Side-chain swaps in a nanobody modelled against an HNH endonuclease

Target, an HNH endonuclease from Xanthomonadaceae (possibly one domain): MSLDLALEISRDYKKQAFLRDEGRCRYCGLDFLHSLSAFWSYTADHIVAKSVGGRDILDNVVISCKACNEALCRAGHLLTFEDRLNYIASREADRTPIYQAWCDVLGRGG

Starting nanobody: DVQLQESGGGLVQAGGSLRLSCAASGSLLDFVKVGWWRQAPGKEREFVARIDSDGFKLLADSVKGRFTISIDSAENTLALQMNRLKPEDTAVYYCFADGYGTYWGQGTQVTVSS

Predicted starting complex, target first:
């Protein structure tokens, strides 16, 4: 890790979260380093939202894709990581059949 | 229809280990996701771990570093190795497989005494 990047990480809890979470969405596993487009899609998700007293600290932030962040925002009232993870995991089961059908149609392994 | 059957549950002291297995009647590698949920008495089911079709493994924070999930493709079994067990891990553990539908096993009891 370059010295310049190490200094930036030491000063930025969101970069610390990216390193901790290994560059993947903590809720769905999307790999933000598989492409540049994926990299630009990451967000820092506040487990307890700032609007209800959540702090800008590493322990209150996980790296998330925009889709998971938006779904959790719309769900509301999920104030622990485990509740948020459970919600996303259950929603993925609802969408898995559609995903698999598209993989079949387009000749891609699911 | 896919049949899933868990085994390996039991009573264990805190700090101990257990290995759960899930045998499947269809190929586990044909599913989009296979994994484990658990349910403690009086609580809703809680996500534990899964393996995606590309091999990526996702674990809940409460078990990360203690639990390991794997597929034995030769035996067509899904395993959950549970180390450094805590009383809070006490639950019925359910194997699941997601694809064109969601399939669940009947569950295996894990009890961790303090």
């Amino acid at each position: 890790m370059s010295l310049d990047l190490a200094l930036e990480i030491s000063r930025d809890y969101k970069k610390q979260a990216f390193l901790r979470d290994e560059g993947r969405c903590r809720y769905c596993g999307l790999d933000f380093l598989h492409s540049l487009s994926a990299f630009w899609s990451y967000t820092a998700d506040h487990i307890v939202a700032k609007s209800v007293g959540g702090r800008d600290i590493l322990d209150n932030v996980v790296i998330s894709c925009k889709a998971c962040n938006e779904a959790l925002c719309r769900a509301g009232h999920l104030l622990t990581f485990e509740d948020r993870l459970n919600y996303i995991a259950s929603r993925e089961a609802d969408r898995t059949p559609i995903y698999q059908a598209w993989c079949d149609v387009l000749g891609r392994g699911g | 229809d896919v049949q899933l059957q868990e085994s390996g549950g039991g009573l264990v002291q805190a700090g101990g280990s257990l290995r759960l297995s899930c045998a499947a009647s269809g190929s586990l590698l044909d599913f989009v996701k296979v994994g484990w949920w658990r349910q403690a008495p009086g609580k809703e089911r809680e996500f534990v771990a899964r393996i995606d079709s590309d091999g990526f493994k996702l674990l809940a924070d409460s078990v990360k570093g203690r639990f390991t999930i794997s597929i034995d493709s030769a035996e067509n079994t899904l395993a959950l190795q549970m180390n450094r067990l805590k009383p809070e891990d006490t639950a019925v553990y359910y194997c699941f497989a997601d694809g064109y539908g969601t399939y669940w096993g009947q569950g295996t009891q894990v009890t961790v005494s303090s």

The site comprised a helical stretch from target Phe81 to Asp104, a loop spanning target Arg24 to Gly29, and target Gly110. All three nanobody CDRs reached it, as did framework residues including Trp37, Phe47 and Asp61. Numbering is sequential along each chain, and residues belong to the nanobody unless assigned to the target. All structures and binding effects described here were computed, not measured.

(1) The predicted consequence of G99S+Y100F for complex formation was a loss. In CDR3, Gly99 had grazed the target, while Tyr100 had hydrogen-bonded to target Gln100 and Asp104. Phenylalanine lacks tyrosine's hydroxyl, but the variant could not be placed reliably, leaving the cause uncertain.

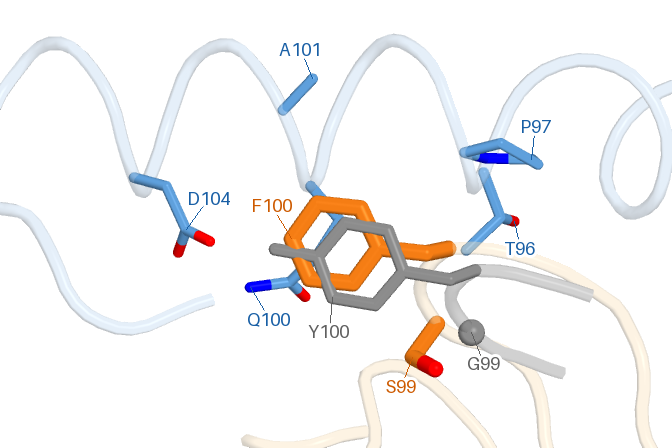
Y100F and G99S near target Thr96, Gln100 and Asp104, with old side chains gray, new ones orange and target residues blue. Dashes in these pictures mark polar contacts in a single prediction; some don't hold up in repeat predictions, and the text doesn't count them.

(2) L59I+Y100E was expected to make binding weaker than in the starting design. No dependable pose emerged. Leu59 in CDR2 had bonded to target Arg26 through its backbone, which isoleucine retains; Glu100 may have been repelled by target Asp104.

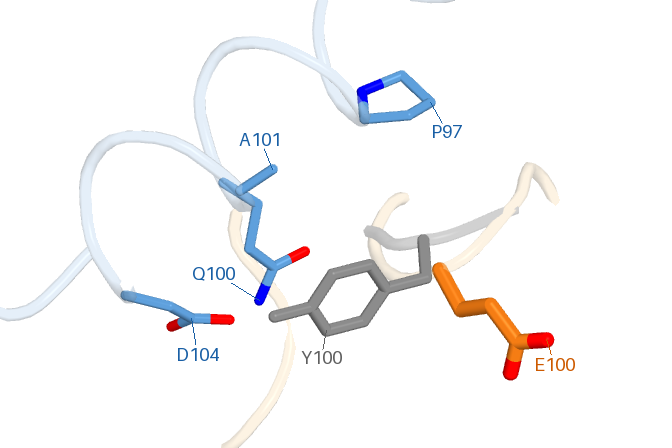
Y100E, overlaid on the earlier pose, near target Gln100 and Asp104.

(3) With F56D+D98T, the modelled nanobody gripped the target worse. Its placement was uncertain. Phe56 in CDR2 had lain against target Arg24 and Gly29, a surface that a short carboxylate would probably cover poorly. Asp98 in CDR3 had rested on target Ala93.

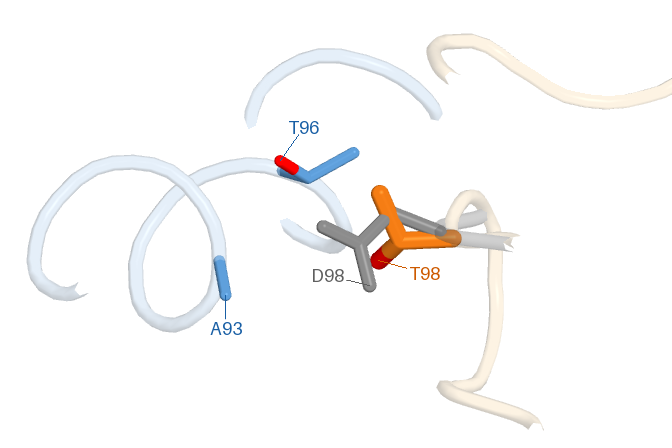
D98T, overlaid on the earlier pose, near target Ala93 and Thr96.

(4) Swapping in K33E+F56D+L58T gave a weaker predicted binder. Lys33 in CDR1 had lain against target Glu92, so reversing its charge plausibly introduced repulsion. However, the Phe56 ring and the lightly engaged Leu58 were also replaced, and no reliable pose separated their effects.

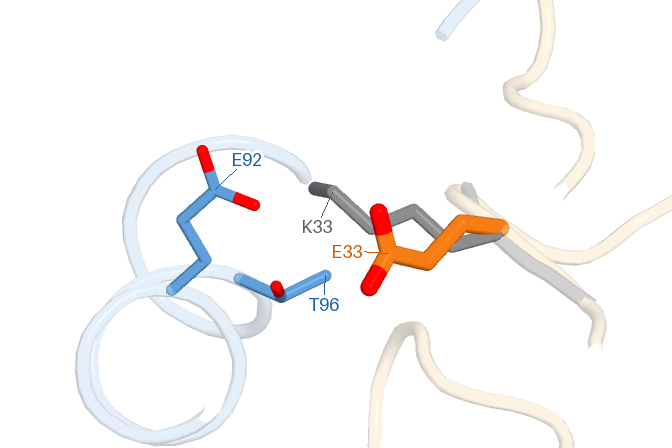
K33E, overlaid on the earlier pose, near target Glu92 and Thr96.

(5) L58W+Y100S impaired predicted binding. The complex was poorly defined. Leu58 had only skimmed the loop around target Tyr27, where tryptophan may have been too bulky, and serine offered little to replace Tyr100's contact with target Gln100.

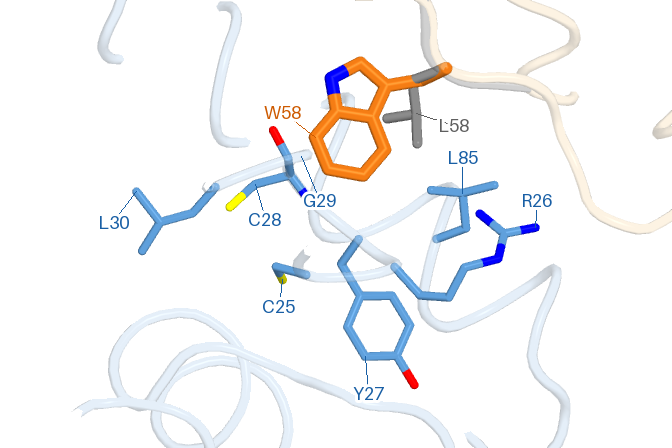
L58W, overlaid on the earlier pose, near target Arg26, Tyr27, Cys28 and Leu85.

(6) Under K33V+R50Y+S53T+Y100F, the modelled interface became weaker. No arrangement was convincing. In CDR2, Arg50 had formed a salt bridge with target Glu92 and a hydrogen bond to the backbone of target Cys28, while Ser53 had bonded to target Gly110. Removing both positive charges beside target Glu92 may have been costly.

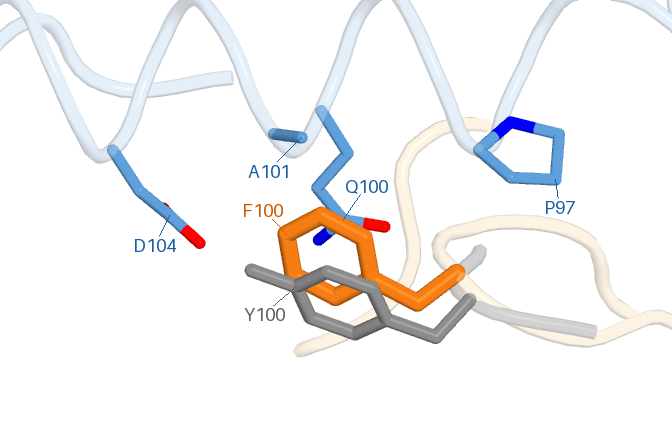
Y100F, overlaid on the earlier pose, near target Gln100 and Asp104.

(7) For R50H+F56W+L59E+Y100T, the computed result was a loss of binding strength. Four contacting residues changed, and the pose was unresolved. Histidine, shorter than arginine and mostly neutral, was unlikely to preserve the bridge to target Glu92.

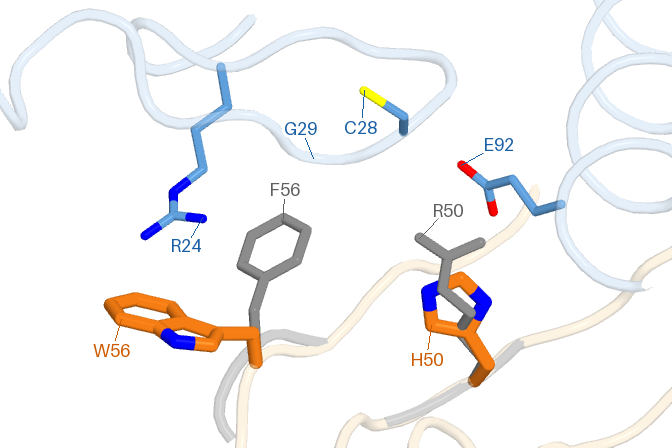
F56W and R50H, overlaid on the earlier pose, near target Arg24, Cys28 and Glu92.

(8) There was reason to expect that V32D+L58M+D98H+T102V weakened binding. Val32 in CDR1 had nestled against target Thr96, Tyr99 and Gln100, where partly burying a charge could be unfavorable. Thr102 in CDR3 had just brushed target Ala93. Without a trustworthy pose, no single swap could be blamed.

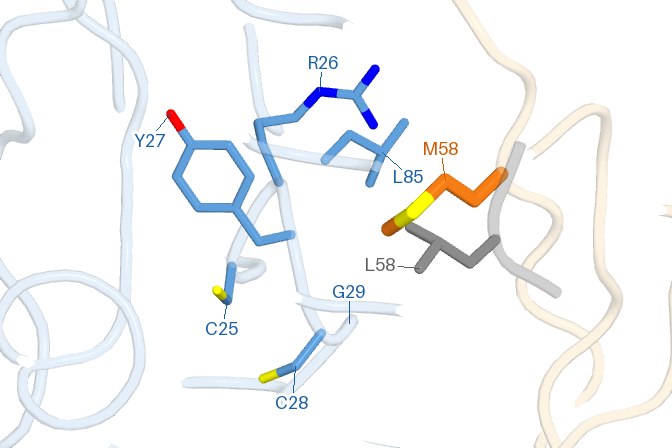
L58M near target Arg26, Tyr27, Cys28 and Leu85.

(9) With R50M+D52L+L58K+G99R, the predicted grip was poorer. Its geometry remained uncertain. Methionine could not reproduce Arg50's salt bridge, and Lys58 would bring a like charge toward target Arg26. Asp52 and Gly99 had made only marginal contact.

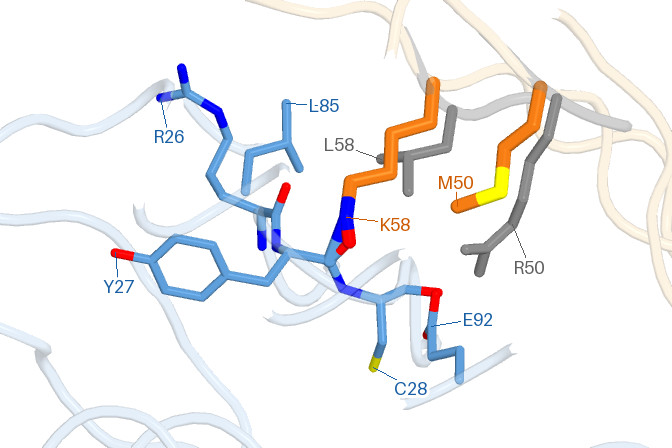
L58K and R50M near target Arg26, Cys28 and Glu92.

(10) Swapping in R50I+G99P left a weaker binder in the model. No settled pose was found. Isoleucine lacked the chemistry for Arg50's bonds to target Cys28 and Glu92, and proline may have distorted CDR3 where glycine had allowed flexibility.

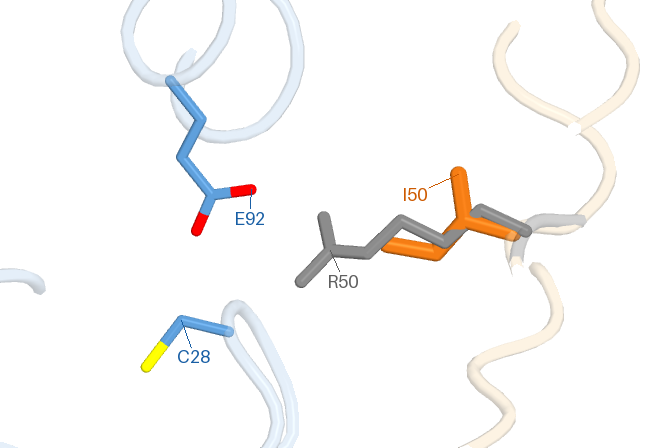
R50I, overlaid on the earlier pose, near target Cys28 and Glu92.

(11) When introduced, V32S+F56Y+T102I impaired modelled binding. Serine offered less surface than valine to target Thr96 and Tyr99, whereas Tyr56 retained an aromatic ring. The nanobody could not be positioned with confidence, so contacts did not explain the result.

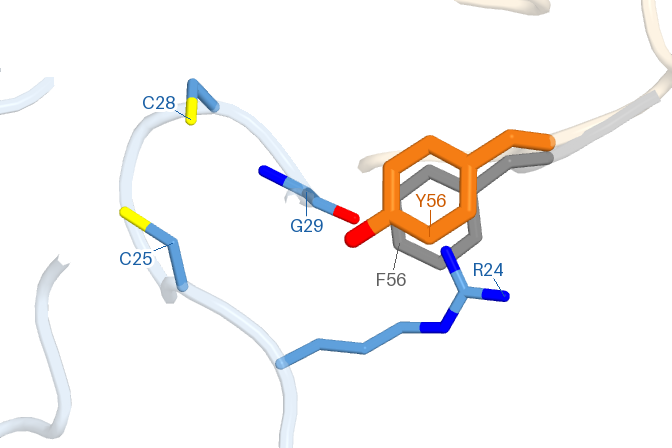
F56Y, overlaid on the earlier pose, near target Arg24 and Gly29.

(12) Under K33E+L58A+D98E+G99T, the interface was predicted to weaken. Glu33, and perhaps the longer Glu98, would have brought negative charge toward target Glu92, though no reliable pose confirmed this. The starting design remained the best design so far.

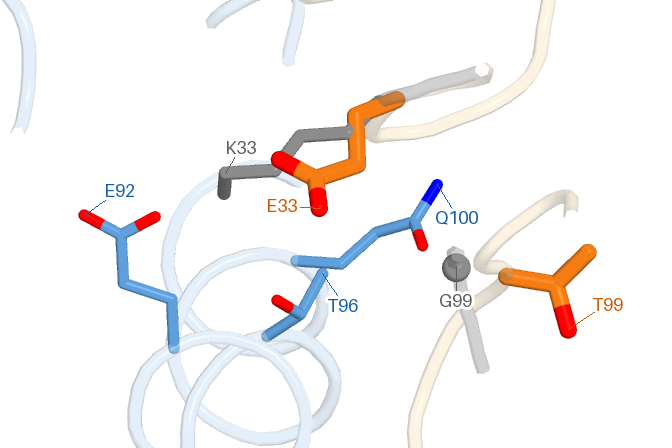
G99T and K33E, overlaid on the earlier pose, near target Glu92, Thr96 and Gln100.

(13) The predicted consequence of D98Y+G99S+Y100F was a large gain, and all three swaps were carried forward. Asp98 had rested on target Ala93 alone, whereas Tyr98 spread across target Glu92, Ala93 and Thr96. Ser99 remained peripheral, and Phe100 traded hydrogen bonds for packing against target Gln100, Ala101 and Asp104. Thr102 settled against target Ala93 and Pro97, while Val32 lost contact with target Gln100. Variant 1 differed only in lacking D98Y, so that swap made the difference in this background, probably by covering more of the helix face.

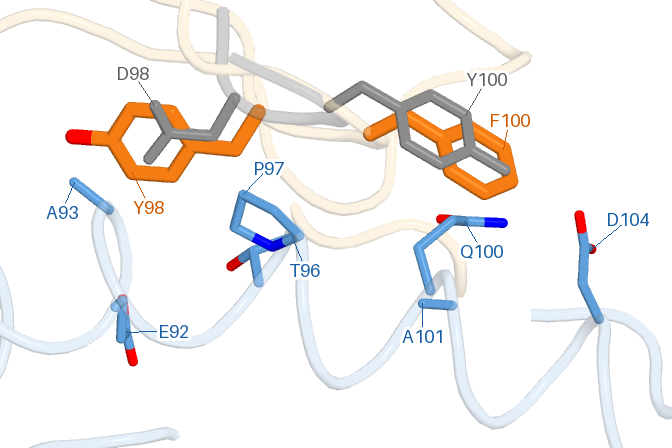
Y100F and D98Y near target Glu92, Ala93, Thr96, Gln100 and Asp104.

(14) F31M+V32N+F56Y+T102K was expected to bind more strongly than variant 13, and became the best design so far. Asn32 kept valine's contacts with target Thr96 and Tyr99 and added a hydrogen bond to the backbone of target Gly110. Lys102 stayed against target Ala93 but exchanged contact with target Pro97 for a salt bridge to target Asp94. Tyr56 lay where phenylalanine had, and position 31 had no steady contact before or after. Leu58 gained contact with target Cys28, while Tyr98 left target Glu92. The new polar bonds plausibly helped, although no swap was isolated.

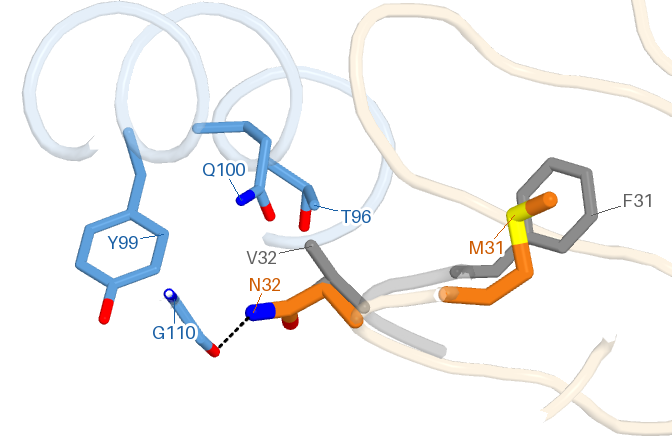
V32N and F31M near target Thr96, Tyr99 and Gly110.

(15) With N32V+K102T, the modelled nanobody gripped worse than variant 14, which was retained. These reversions removed the bonds to target Gly110 and Asp94, and Leu58 lost contact with target Cys28. Renewed packing against target Asn86, Glu92 and Pro97 apparently did not compensate. At least one of Asn32 and Lys102 therefore contributed.

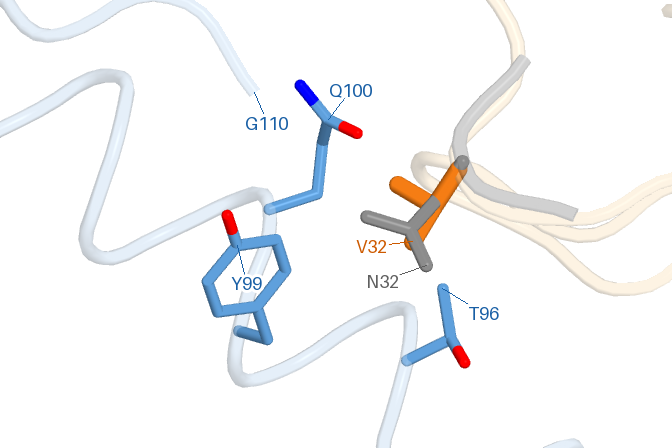
N32V near target Thr96, Tyr99 and Gly110.

(16) Swapping D54S+F100L into variant 14 produced a stronger predicted binder, and both swaps were kept. In CDR2, Asp54 had formed a salt bridge with target Arg24, whereas Ser54 had no stable partner. Leu100 kept phenylalanine's contacts with target Gln100 and Ala101 but not with target Asp104, and Leu59 lost its bond to target Arg26. These losses did not explain the gain.

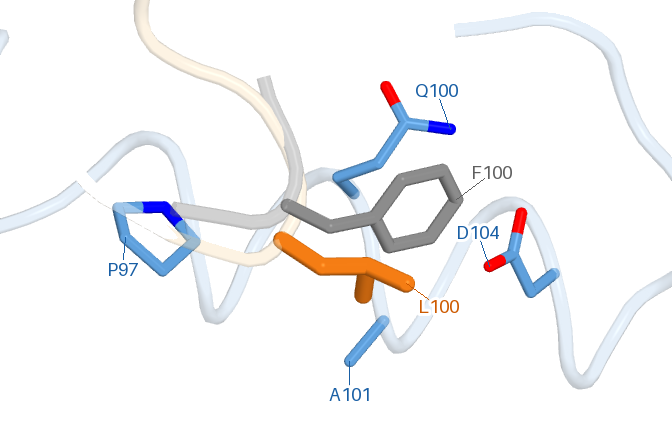
F100L near target Gln100, Ala101 and Asp104.

(17) K33H+Y56E severely impaired predicted binding relative to variant 16. No credible pose remained. Lys33 had lain against target Glu92, and Tyr56 against target Arg24 and Gly29. Losing the positive charge, the aromatic surface or both may have been responsible.

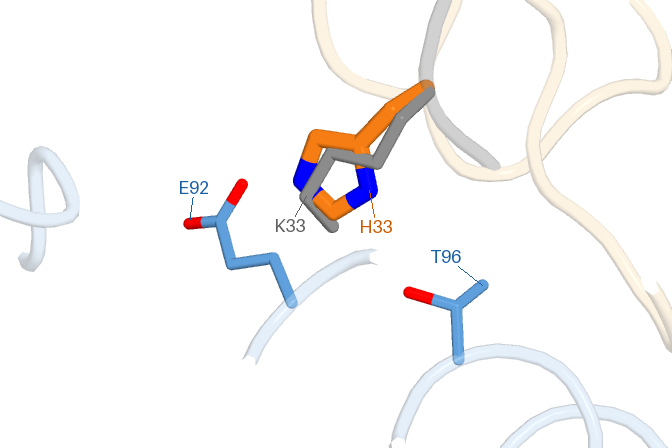
K33H, overlaid on the earlier pose, near target Glu92 and Thr96.

Variant 16 was the best overall, carrying F31M+V32N+D54S+F56Y+D98Y+G99S+Y100L+T102K. Its predicted binding was far better than that of the starting design, although its interface was modelled with only moderate confidence.

Final sequence: DVQLQESGGGLVQAGGSLRLSCAASGSLLDMNKVGWWRQAPGKEREFVARIDSSGYKLLADSVKGRFTISIDSAENTLALQMNRLKPEDTAVYYCFAYSLGKYWGQGTQVTVSS

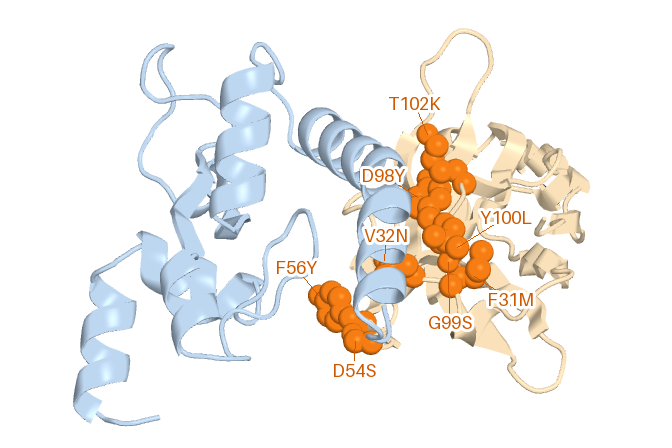
The final complex, with the target pale blue, the nanobody pale orange and side chains differing from the start as orange spheres.

The predictions favored broad coverage of the target's helix face, most clearly by tyrosine at position 98 over target Ala93 and Thr96. Leucine sufficed at position 100, against target Gln100 and Ala101. Asn32 and Lys102 were favored as a pair, with Lys102 bridging to target Asp94, although Asn32's bond to target Gly110 was absent from the final model. Positive side chains, Arg50 and Lys33, appeared to suit target Glu92, and a phenylalanine or tyrosine at position 56 covered target Arg24 and Gly29. Framework residues Trp37 and Phe47 packed around target Ala89, while Asp61 paired with target Arg26 and Ser53 bonded to target Gly110.

The predictions disfavored variants that replaced Arg50 or Lys33, or placed an acid at position 56, even with target Arg24 nearby. Those swaps always came with others, so these cautions remain inferences.